Biochemist: A tryptophan on a helix stands out in this site, with the binder's side chains gathered around it. The target is a bacterial ChrB C-terminal domain-containing protein, and the binder is a nanobody.

Target sequence: MSFPVSAGVNFSLGSRPVPGFILPMNRSTQPTDLASQWMRQPKFVQSGAGAMKWITREDAKEDRIACPWLIRKFVDPRAEFLFVPADQVMSVARREGAIPYDVPGVELGHVDGRCSFESILHKYGLGNDPALVELARIVHAADVDGDIDTAPEGYGLQAIAKGFSLLHGRDDQRKIALESPMYDALYAFCLEREKHKAA

Starting nanobody: QVQLVESGGGLVQAGGSLRLSCAASGYIFGYNVMGWYRQAPGKERELVAGIGLATGNAYYADSVKGRFTISRDNAKNTVYLQMNSLKPEDTAVYYCAALSAVLPDDNYWGQGTQVTVSS

Modelled complex:
Amino acid sequence: MSFPVSAGVNFSLGSRPVPGFILPMNRSTQPTDLASQWMRQPKFVQSGAGAMKWITREDAKEDRIACPWLIRKFVDPRAEFLFVPADQVMSVARREGAIPYDVPGVELGHVDGRCSFESILHKYGLGNDPALVELARIVHAADVDGDIDTAPEGYGLQAIAKGFSLLHGRDDQRKIALESPMYDALYAFCLEREKHKAA
Amino acid sequence: QVQLVESGGGLVQAGGSLRLSCAASGYIFGYNVMGWYRQAPGKERELVAGIGLATGNAYYADSVKGRFTISRDNAKNTVYLQMNSLKPEDTAVYYCAALSAVLPDDNYWGQGTQVTVSS
């Protein structure tokens, strides 16, 4: 897989907008992003079932919160997330038609030394985004026993994830919502890092 | 620097076909949607079709459904809009966009390509 190398700027217009061209993309005055609005259209899901359900063990920590962020932002913007006791995940998955992640024995779990974030990235071909690959290294370090030293940001992520659990207990839906801007920010950090490497 | 380069526009008779291409050059991290908008003279810009880059899920405006097909080639960072059964009402400037669900202020737009459908 290859990625284009660039100078790290986020816009590519070599000239001012064409006369008569009125797009909200001009400058930072744009409203809510168009990708999010586009993805919420009822017809975004092709000829398939409705919104996909995803399921894992309740009392979510690093990987089980990072994965919802990854899924909703890059895979399935209408994703519904279910959290149940560990011994109920597979039975509820079968009943609800939900995709299990981060439980023993599933495709989107810890497989071949990967954490579940990495497994999802692998399955959906997201490794062509080096910022996602870098974010995956950080999530892996925070989540996989014995690998904390593989990315220094892992220590920070682990501490913050513990903090969210101390603040919000087992309320995993709240943790998804509150930690989403944190993962947005960490992705932006990884993107800036990757732009500097390409320089 | 990301540049979106559109091609394939032109003049075509009603009932005909055109295929638009949009190639992204440069570093395009964070784009999880590419698609097409159009703007006819005196009208507001409208979303025509879009495609998710991870899944290939596509969206079509009702006015083009069944006639237009969006597709992707991720290896070439290119999306295509196959426009069949063209009508004079499809006449517009067509704009390609690369959109991010994470970095909304970093969306990218092409320069536009004219499609004119004569009766």
């Amino acid at each position: 897989m290859s990625f284009p190398v660039s100078a790290g700027v986020n816009f590519s217009l070599g000239s001012r907008p064409v006369p008569g061209f009125i797009l909200p993309m001009n400058r930072s005055t744009q409203p809510t992003d168009l990708a999010s609005q586009w993805m919420r259209q009822p017809k975004f899901v092709q000829s398939g079932a409705g919104a996909m359900k995803w399921i894992t063990r309740e009392d979510a920590k690093e990987d089980r919160i990072a994965c919802p962020w990854l899924i909703r932002k890059f895979v399935d913007p209408r994703a519904e997330f279910l959290f149940v006791p560990a011994d109920q995940v597979m039975s509820v998955a079968r009943r609800e038609g939900a995709i299990p992640y981060d439980v023993p024995g599933v495709e989107l779990g810890h497989v071949d030394g990967r954490c579940s974030f990495e497994s999802i990235l692998h399955k959906y071909g997201l490794g062509n985004d080096p910022a996602l690959v870098e974010l995956a290294r950080i999530v892996h370090a925070a989540d996989v026993d014995g690998d904390i030293d593989t990315a220094p940001e892992g220590y920070g992520l682990q501490a913050i994830a513990k903090g969210f659990s101390l603040l919000h207990g087992r309320d995993d839906q709240r943790k998804i919502a509150l930690e989403s801007p944190m993962y947005d920010a960490l992705y932006a950090f990884c993107l800036e890092r990757e732009k500097h490497k390409a320089a | 620097q990301v540049q979106l380069v559109e091609s394939g526009g032109g003049l075509v008779q009603a009932g005909g076909s055109l295929r638009l291409s949009c190639a992204a050059s440069g570093y395009i991290f964070g784009y999880n949607v590419m698609g097409w908008y159009r703007q006819a003279p005196g009208k507001e810009r409208e979303l025509v079709a879009g495609i998710g880059l991870a899944t290939g899920n596509a969206y079509y405006a009702d006015s083009v459904k069944g006639r237009f097909t969006i597709s992707r080639d991720n290896a070439k960072n290119t999306v295509y809009l196959q426009m069949n059964s063209l009508k004079p009402e499809d006449t517009a400037v067509y704009y390609c966009a690369a959109l991010s669900a994470v970095l909304p202020d970093d969306n990218y737009w092409g320069q536009g390509t004219q499609v004119t459908v004569s009766s």

Where do the two meet?

Structural biologist: Numbering sequentially along each chain, with no antibody scheme, that tryptophan is the target's W38, and it meets the binder's V33, L47 and Y59. CDR1 and CDR3 also reach the target helices bearing K73, F74, Y187 and L191. All structures here are computed, and each swap's effect is inferred from a prediction of the interface rather than measured.

Biochemist: After N57D in CDR2, is the binder predicted to bind more or less avidly?

Structural biologist: Apparently neither; predicted binding looks unchanged. N57 rests against the target's F44, whereas the aspartate loses that contact and sits near the like charge of the target's D76. The pose shifts and the binder's F29 picks up the target's N128, which may compensate. N57 stays.

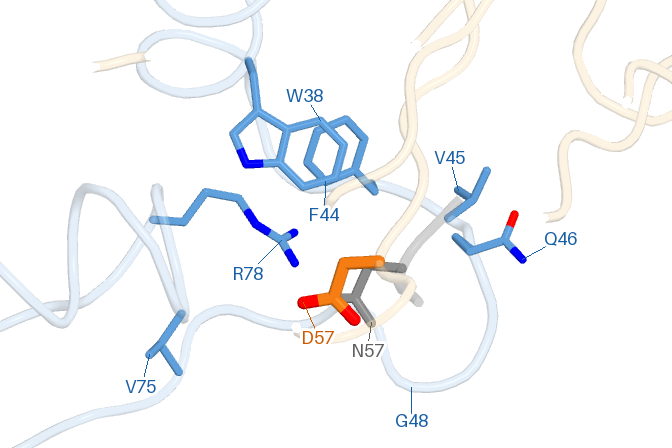
N57D, with the old side chain gray, the new one orange and target residues, including F44, V75 and R78, blue. In every panel, a dashed line is a polar contact in that particular model; a bond that most other predictions lack is treated as absent in the text.

Biochemist: Tighter or looser binding after L99F in CDR3?

Structural biologist: Neither, really, as modelled. Leucine touches the target's L34 and A35, while phenylalanine, in a shifted pose, touches A35 and W38. That looks like an even trade of hydrophobic contacts, and L99 is kept.

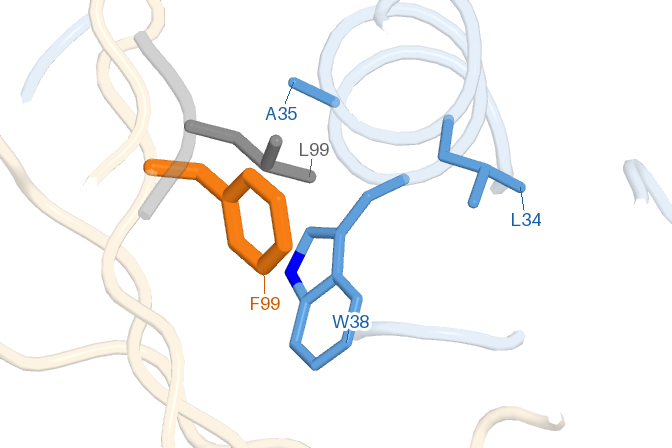
L99F beside the target's L34, A35 and W38.

Biochemist: How does G52M in CDR2 affect affinity?

Structural biologist: Predicted affinity increases greatly. Glycine only grazes the target's W38 and F44, but methionine reaches its F74 and P77. The pose shifts, and the binder's F29 gains the target's N128. A flexible, nonpolar side chain probably fills space that glycine leaves empty. This becomes the best design so far, and G52M is carried forward.

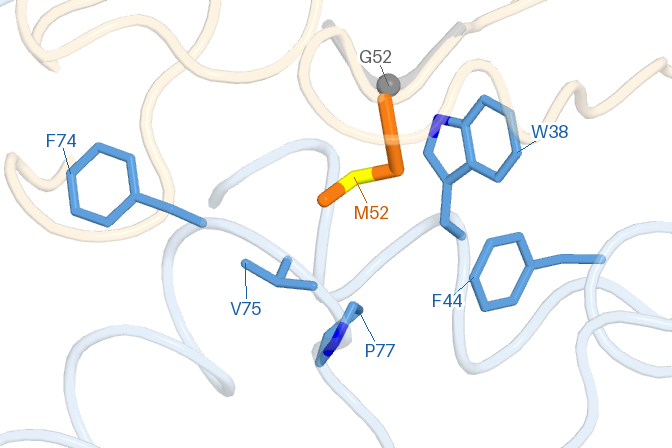
G52M among the target's W38, F44, F74, V75 and P77.

Biochemist: Is binding preserved with T55V, also in CDR2?

Structural biologist: Yes, essentially preserved in the prediction. Valine replaces threonine's hydroxyl with a methyl, keeps the target's V75 and adds its Y124 as the pose moves. The added contact brings no evident benefit, so T55 remains.

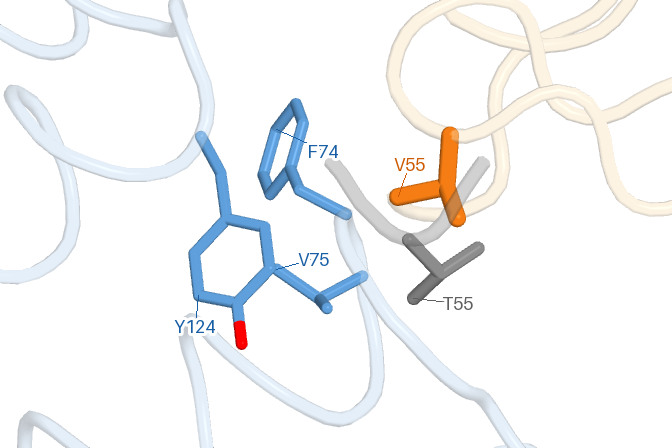
T55V near the target's F74, V75 and Y124.

Biochemist: Is the I51V design a stronger binder than the best design so far?

Structural biologist: No, it is computed to be equivalent. Neither side chain at this CDR2 position makes a steady contact with the target, which may be why trimming one carbon matters little. I51 stays.

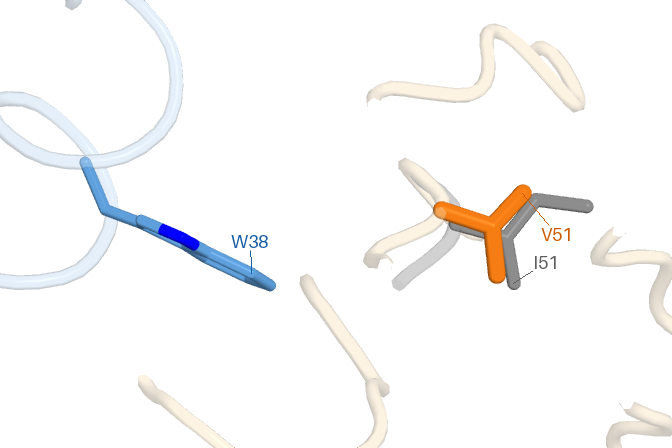
I51V shown with the target's W38.

Biochemist: Does A58T in CDR2 help or hurt?

Structural biologist: It hurts predicted binding. Alanine just brushes the target's S47. With threonine, a backbone hydrogen bond forms to S47, and the binder's M52 gains the target's F44. Those gains don't explain the decline, and the swap is dropped.

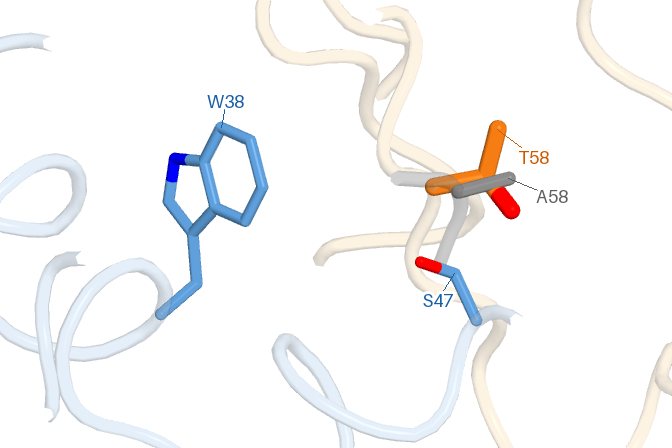
A58T with the target's W38 and S47.

Biochemist: After Y59F in CDR2, does the nanobody bind more or less avidly?

Structural biologist: Neither, it seems from the prediction. Tyrosine lies against the target's W38, K43 and F44 and hydrogen-bonds to Q41. Phenylalanine loses that bond and, in a shifted pose, meets W38, M39, F44 and V45. Nonpolar contact may make up for the missing hydroxyl. Y59 is retained.

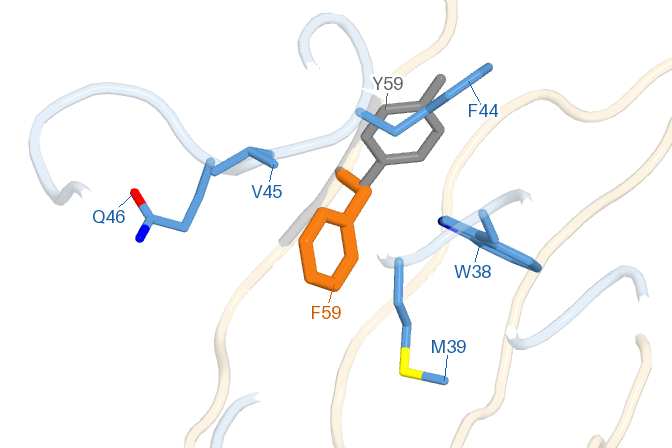
Y59F by the target's W38, M39, F44 and V45, with the old binder laid onto the new pose.

Biochemist: Tighter or looser after G30E in CDR1?

Structural biologist: Looser, as modelled. Glycine makes a backbone hydrogen bond to the target's Y187. Glutamate gives that up, leaning on Y187 and L191 and forming a salt bridge with K195 as the pose shifts. Perhaps the close backbone approach that glycine allows is worth more than a charge pair. G30 stays.

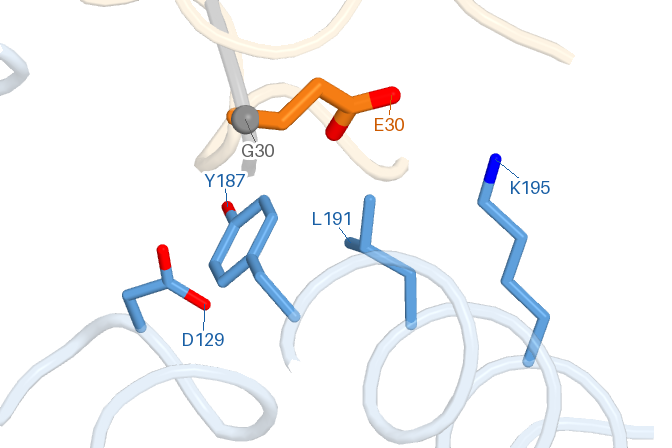
G30E among the target's D129, Y187, L191 and K195.

Biochemist: What does L103F in CDR3 do to affinity?

Structural biologist: It has no discernible effect on computed affinity. Leucine touches the target's L191, and the larger ring extends across Y187 and A188 as well. Covering more of this helix apparently adds little, so L103 remains.

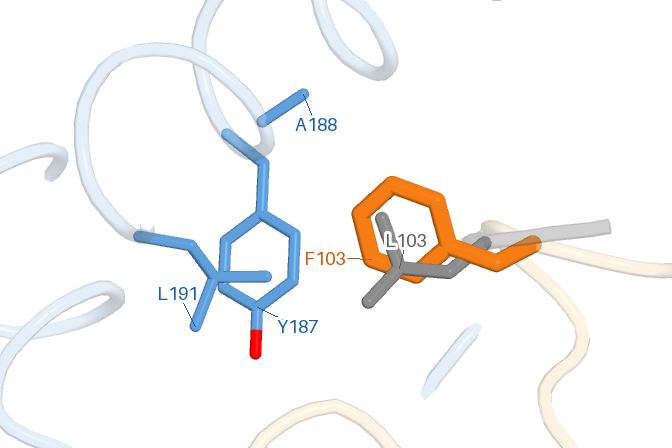
L103F alongside the target's Y187, A188 and L191.

Biochemist: Is binding preserved in the Y59L design?

Structural biologist: Yes, it is expected to be much the same. Leucine keeps the target's W38 and F44 but loses K43 and the bond to Q41. The pose adjusts, and the binder's M52 gains the target's W38 and V75. As with phenylalanine, hydrophobic bulk seems sufficient in this setting, but the swap isn't adopted.

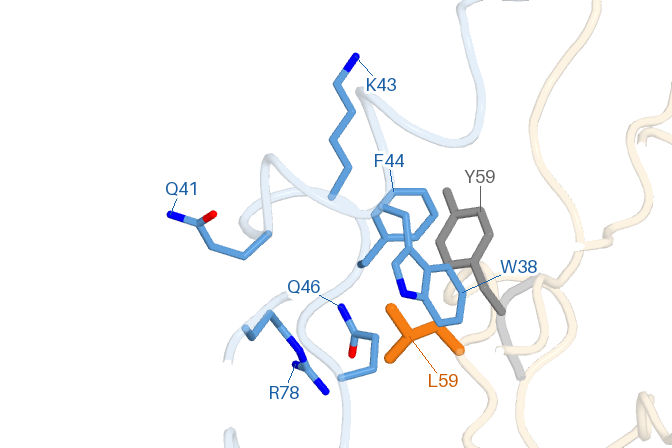
Y59L near the target's W38, Q41, K43 and F44.

Biochemist: Does A58M give a stronger binder than the best design so far?

Structural biologist: No, a weaker one by prediction. Methionine, like alanine, hardly reaches the target's S47, and the contacts gained elsewhere don't account for the loss. Since threonine also does worse, the position may simply prefer a small residue. A58 is kept.

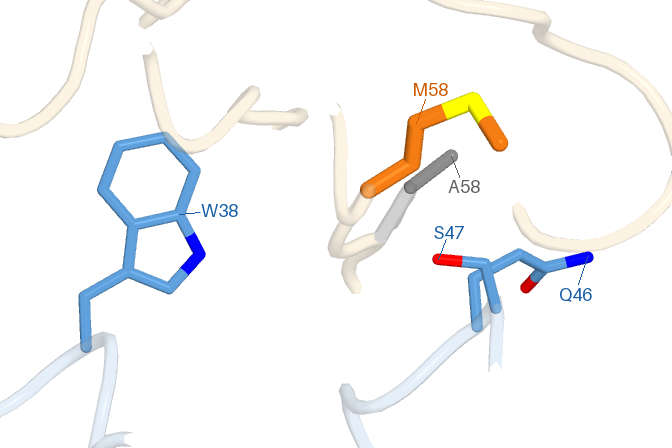
A58M with the target's W38, Q46 and S47.

Biochemist: Does S100Y in CDR3 help or hurt?

Structural biologist: Neither, in the prediction. Serine has no steady partner, while tyrosine reaches the target's L191. However, the binder's L103 lets go of L191, and contact with the target's F74 passes from the binder's V102 to its A101. The loop seems merely to redistribute its contacts, and S100 stays.

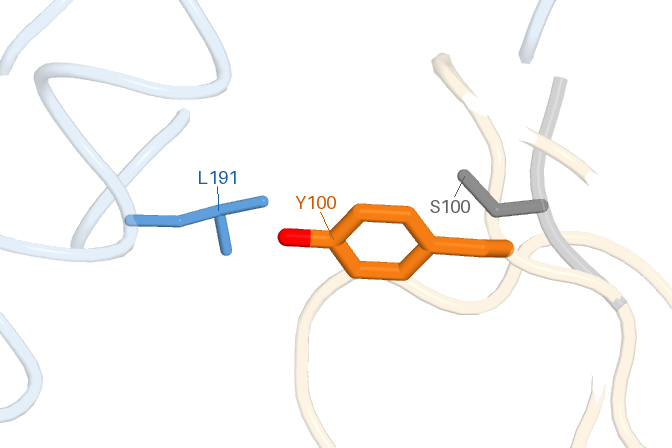
S100Y and the target's L191, with the old binder superimposed on the new pose.

Biochemist: After A101L in CDR3, does the binder bind more or less avidly?

Structural biologist: More avidly, the prediction suggests. Alanine touches the target's K73 and makes a backbone hydrogen bond to it. Leucine keeps both interactions and adds A35, S36, M39 and P77, plausibly bridging two target helices with one nonpolar side chain. The binder's M52, T55 and P104 also gain the target's V75, Y124 and D33, respectively. A101L joins G52M in the best design so far.

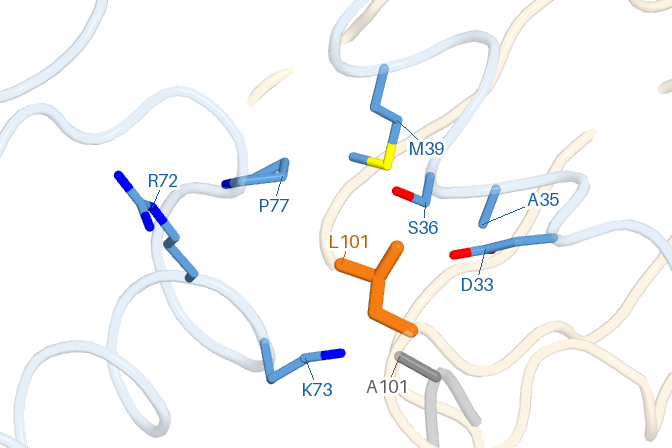
A101L among the target's A35, S36, M39, K73 and P77.

Biochemist: Tighter or looser after Y59S on that background?

Structural biologist: Looser, as computed. Y59 now lies against the target's W38, M39, Q46 and R78. Serine instead hydrogen-bonds to the backbone of F44 and V45. The pose shifts, and the binder's A58 and Y60 lose their backbone pairing with the target's S47 and V45. The new bonds probably can't repay the lost bulk and pairing, so Y59 remains.

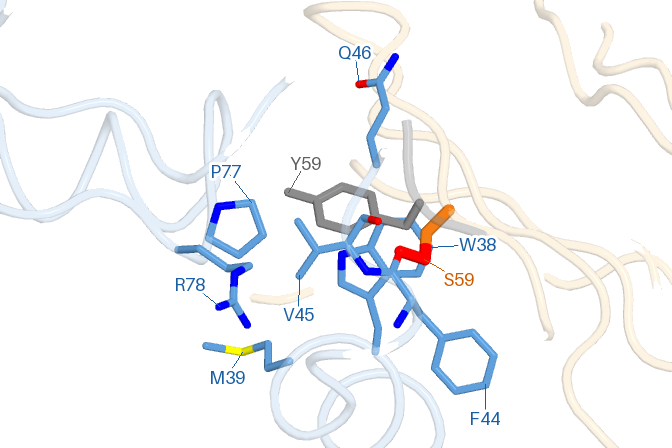
Y59S beside the target's W38, M39, F44, V45 and R78.

Biochemist: What is the effect of D105S, in CDR3, on affinity?

Structural biologist: Predicted affinity decreases. Aspartate only skims the target's P31 and T32, and serine has no lasting contact. As the pose moves, the binder's M52 loses the target's V75, and the binder's P104 loses the target's D33. D105 may therefore help indirectly by positioning the loop, and it is kept.

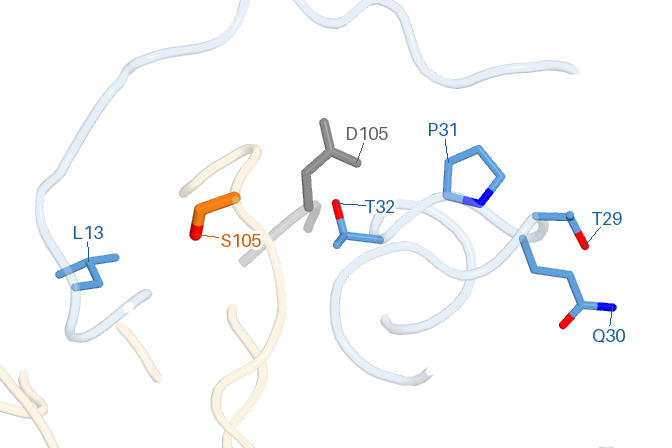
D105S near the target's Q30, P31 and T32.

Biochemist: Is binding preserved with Y59H?

Structural biologist: No, it's predicted to be reduced. Histidine keeps the target's W38 but exchanges M39, Q46 and R78 for Q41 and F44. The pose shifts, and the binder's A58 and Y60 again lose their backbone bonds. A smaller, polar ring may be unable to hold that stretch in place. Y59 stays.

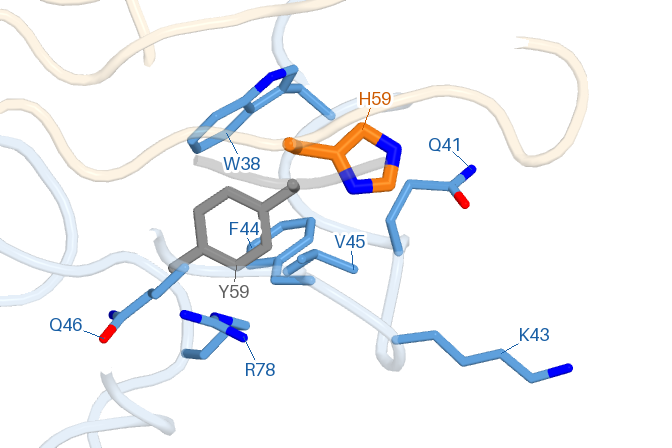
Y59H with the target's W38, Q41, F44, Q46 and R78.

Biochemist: Is the design with V33E in CDR1 stronger than the best design so far?

Structural biologist: No, far weaker in the prediction. Valine nestles against the target's W38 and M39, whereas glutamate scarcely reaches W38. The pose shifts, and the binder's L101 loses the target's A35. A carboxylate is costly to take out of water, so it probably suits this nonpolar patch poorly. V33 remains.

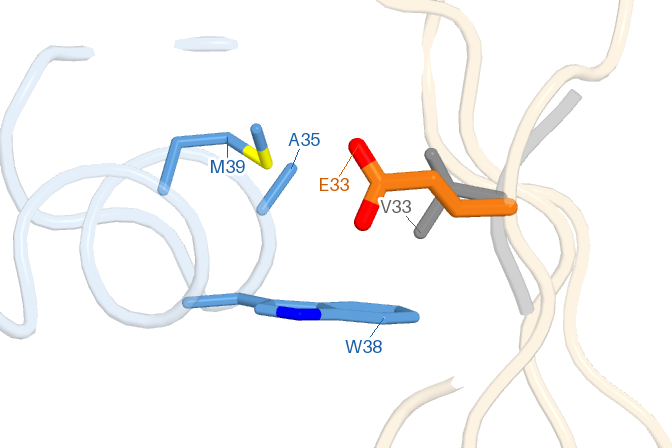
V33E by the target's A35, W38 and M39.

Biochemist: Does Y31D in CDR1 help or hurt?

Structural biologist: It hurts predicted binding badly. Neither residue touches the target steadily, so direct contacts don't explain it. The pose shifts, with the binder's Y27 leaving the target's K195 for the backbone of N128, and the binder's F29 gaining the target's L191 and K195. Tyrosine may support the shape of CDR1, and it is retained.

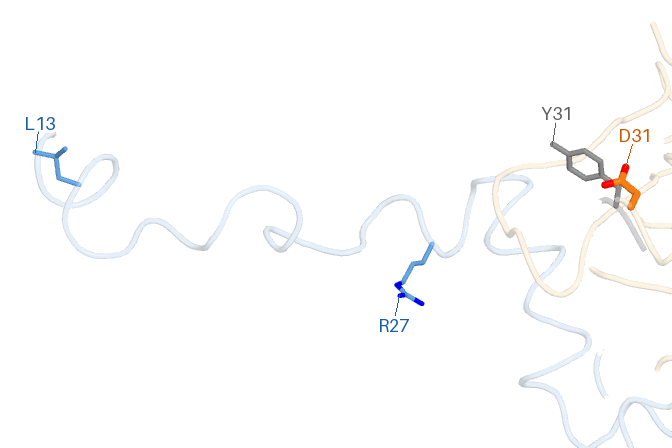
Y31D shown with the target's L13 and R27.

Biochemist: Which design is best overall?

Structural biologist: The one carrying G52M and A101L. It is predicted to bind far better than the starting nanobody, though confidence in its modelled interface is only moderate.

Final sequence: QVQLVESGGGLVQAGGSLRLSCAASGYIFGYNVMGWYRQAPGKERELVAGIMLATGNAYYADSVKGRFTISRDNAKNTVYLQMNSLKPEDTAVYYCAALSLVLPDDNYWGQGTQVTVSS

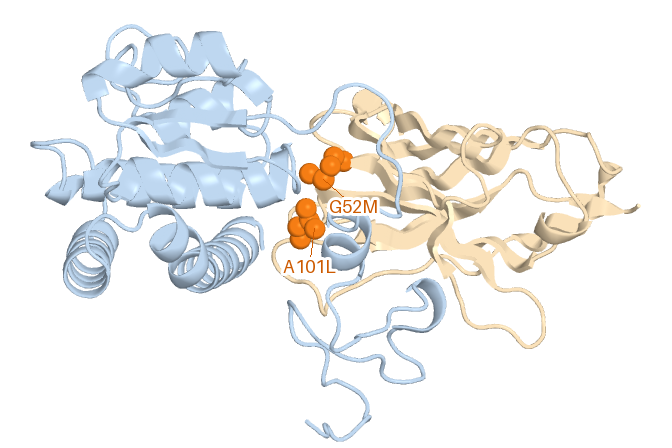
The whole final complex, with the target pale blue, the binder pale orange and the G52M and A101L side chains as orange spheres.

Biochemist: So what does this target want from a binder?

Structural biologist: The predictions favor nonpolar side chains on the surface running from the target's A35, W38 and M39 to its K73, F74 and P77. The binder supplies them with a flexible methionine at 52, a leucine at 101 and a compact valine at 33. At binder position 59 they favor a large, mostly hydrophobic residue against the target's W38, with the caveat that phenylalanine and leucine are tolerated without A101L, while serine and histidine fall short with it.

They also favor keeping the backbone hydrogen bonds from the binder's G30, A58, Y60 and L101 to the target's Y187, S47, V45 and K73, respectively. The binder's Y31 and D105 seem worth preserving despite little direct contact. The predictions argue against a negative charge at binder positions 30, 31 or 33, a larger residue at 58, or a smaller polar one at 59, and they show no gain from aromatic rings at 99, 100 or 103.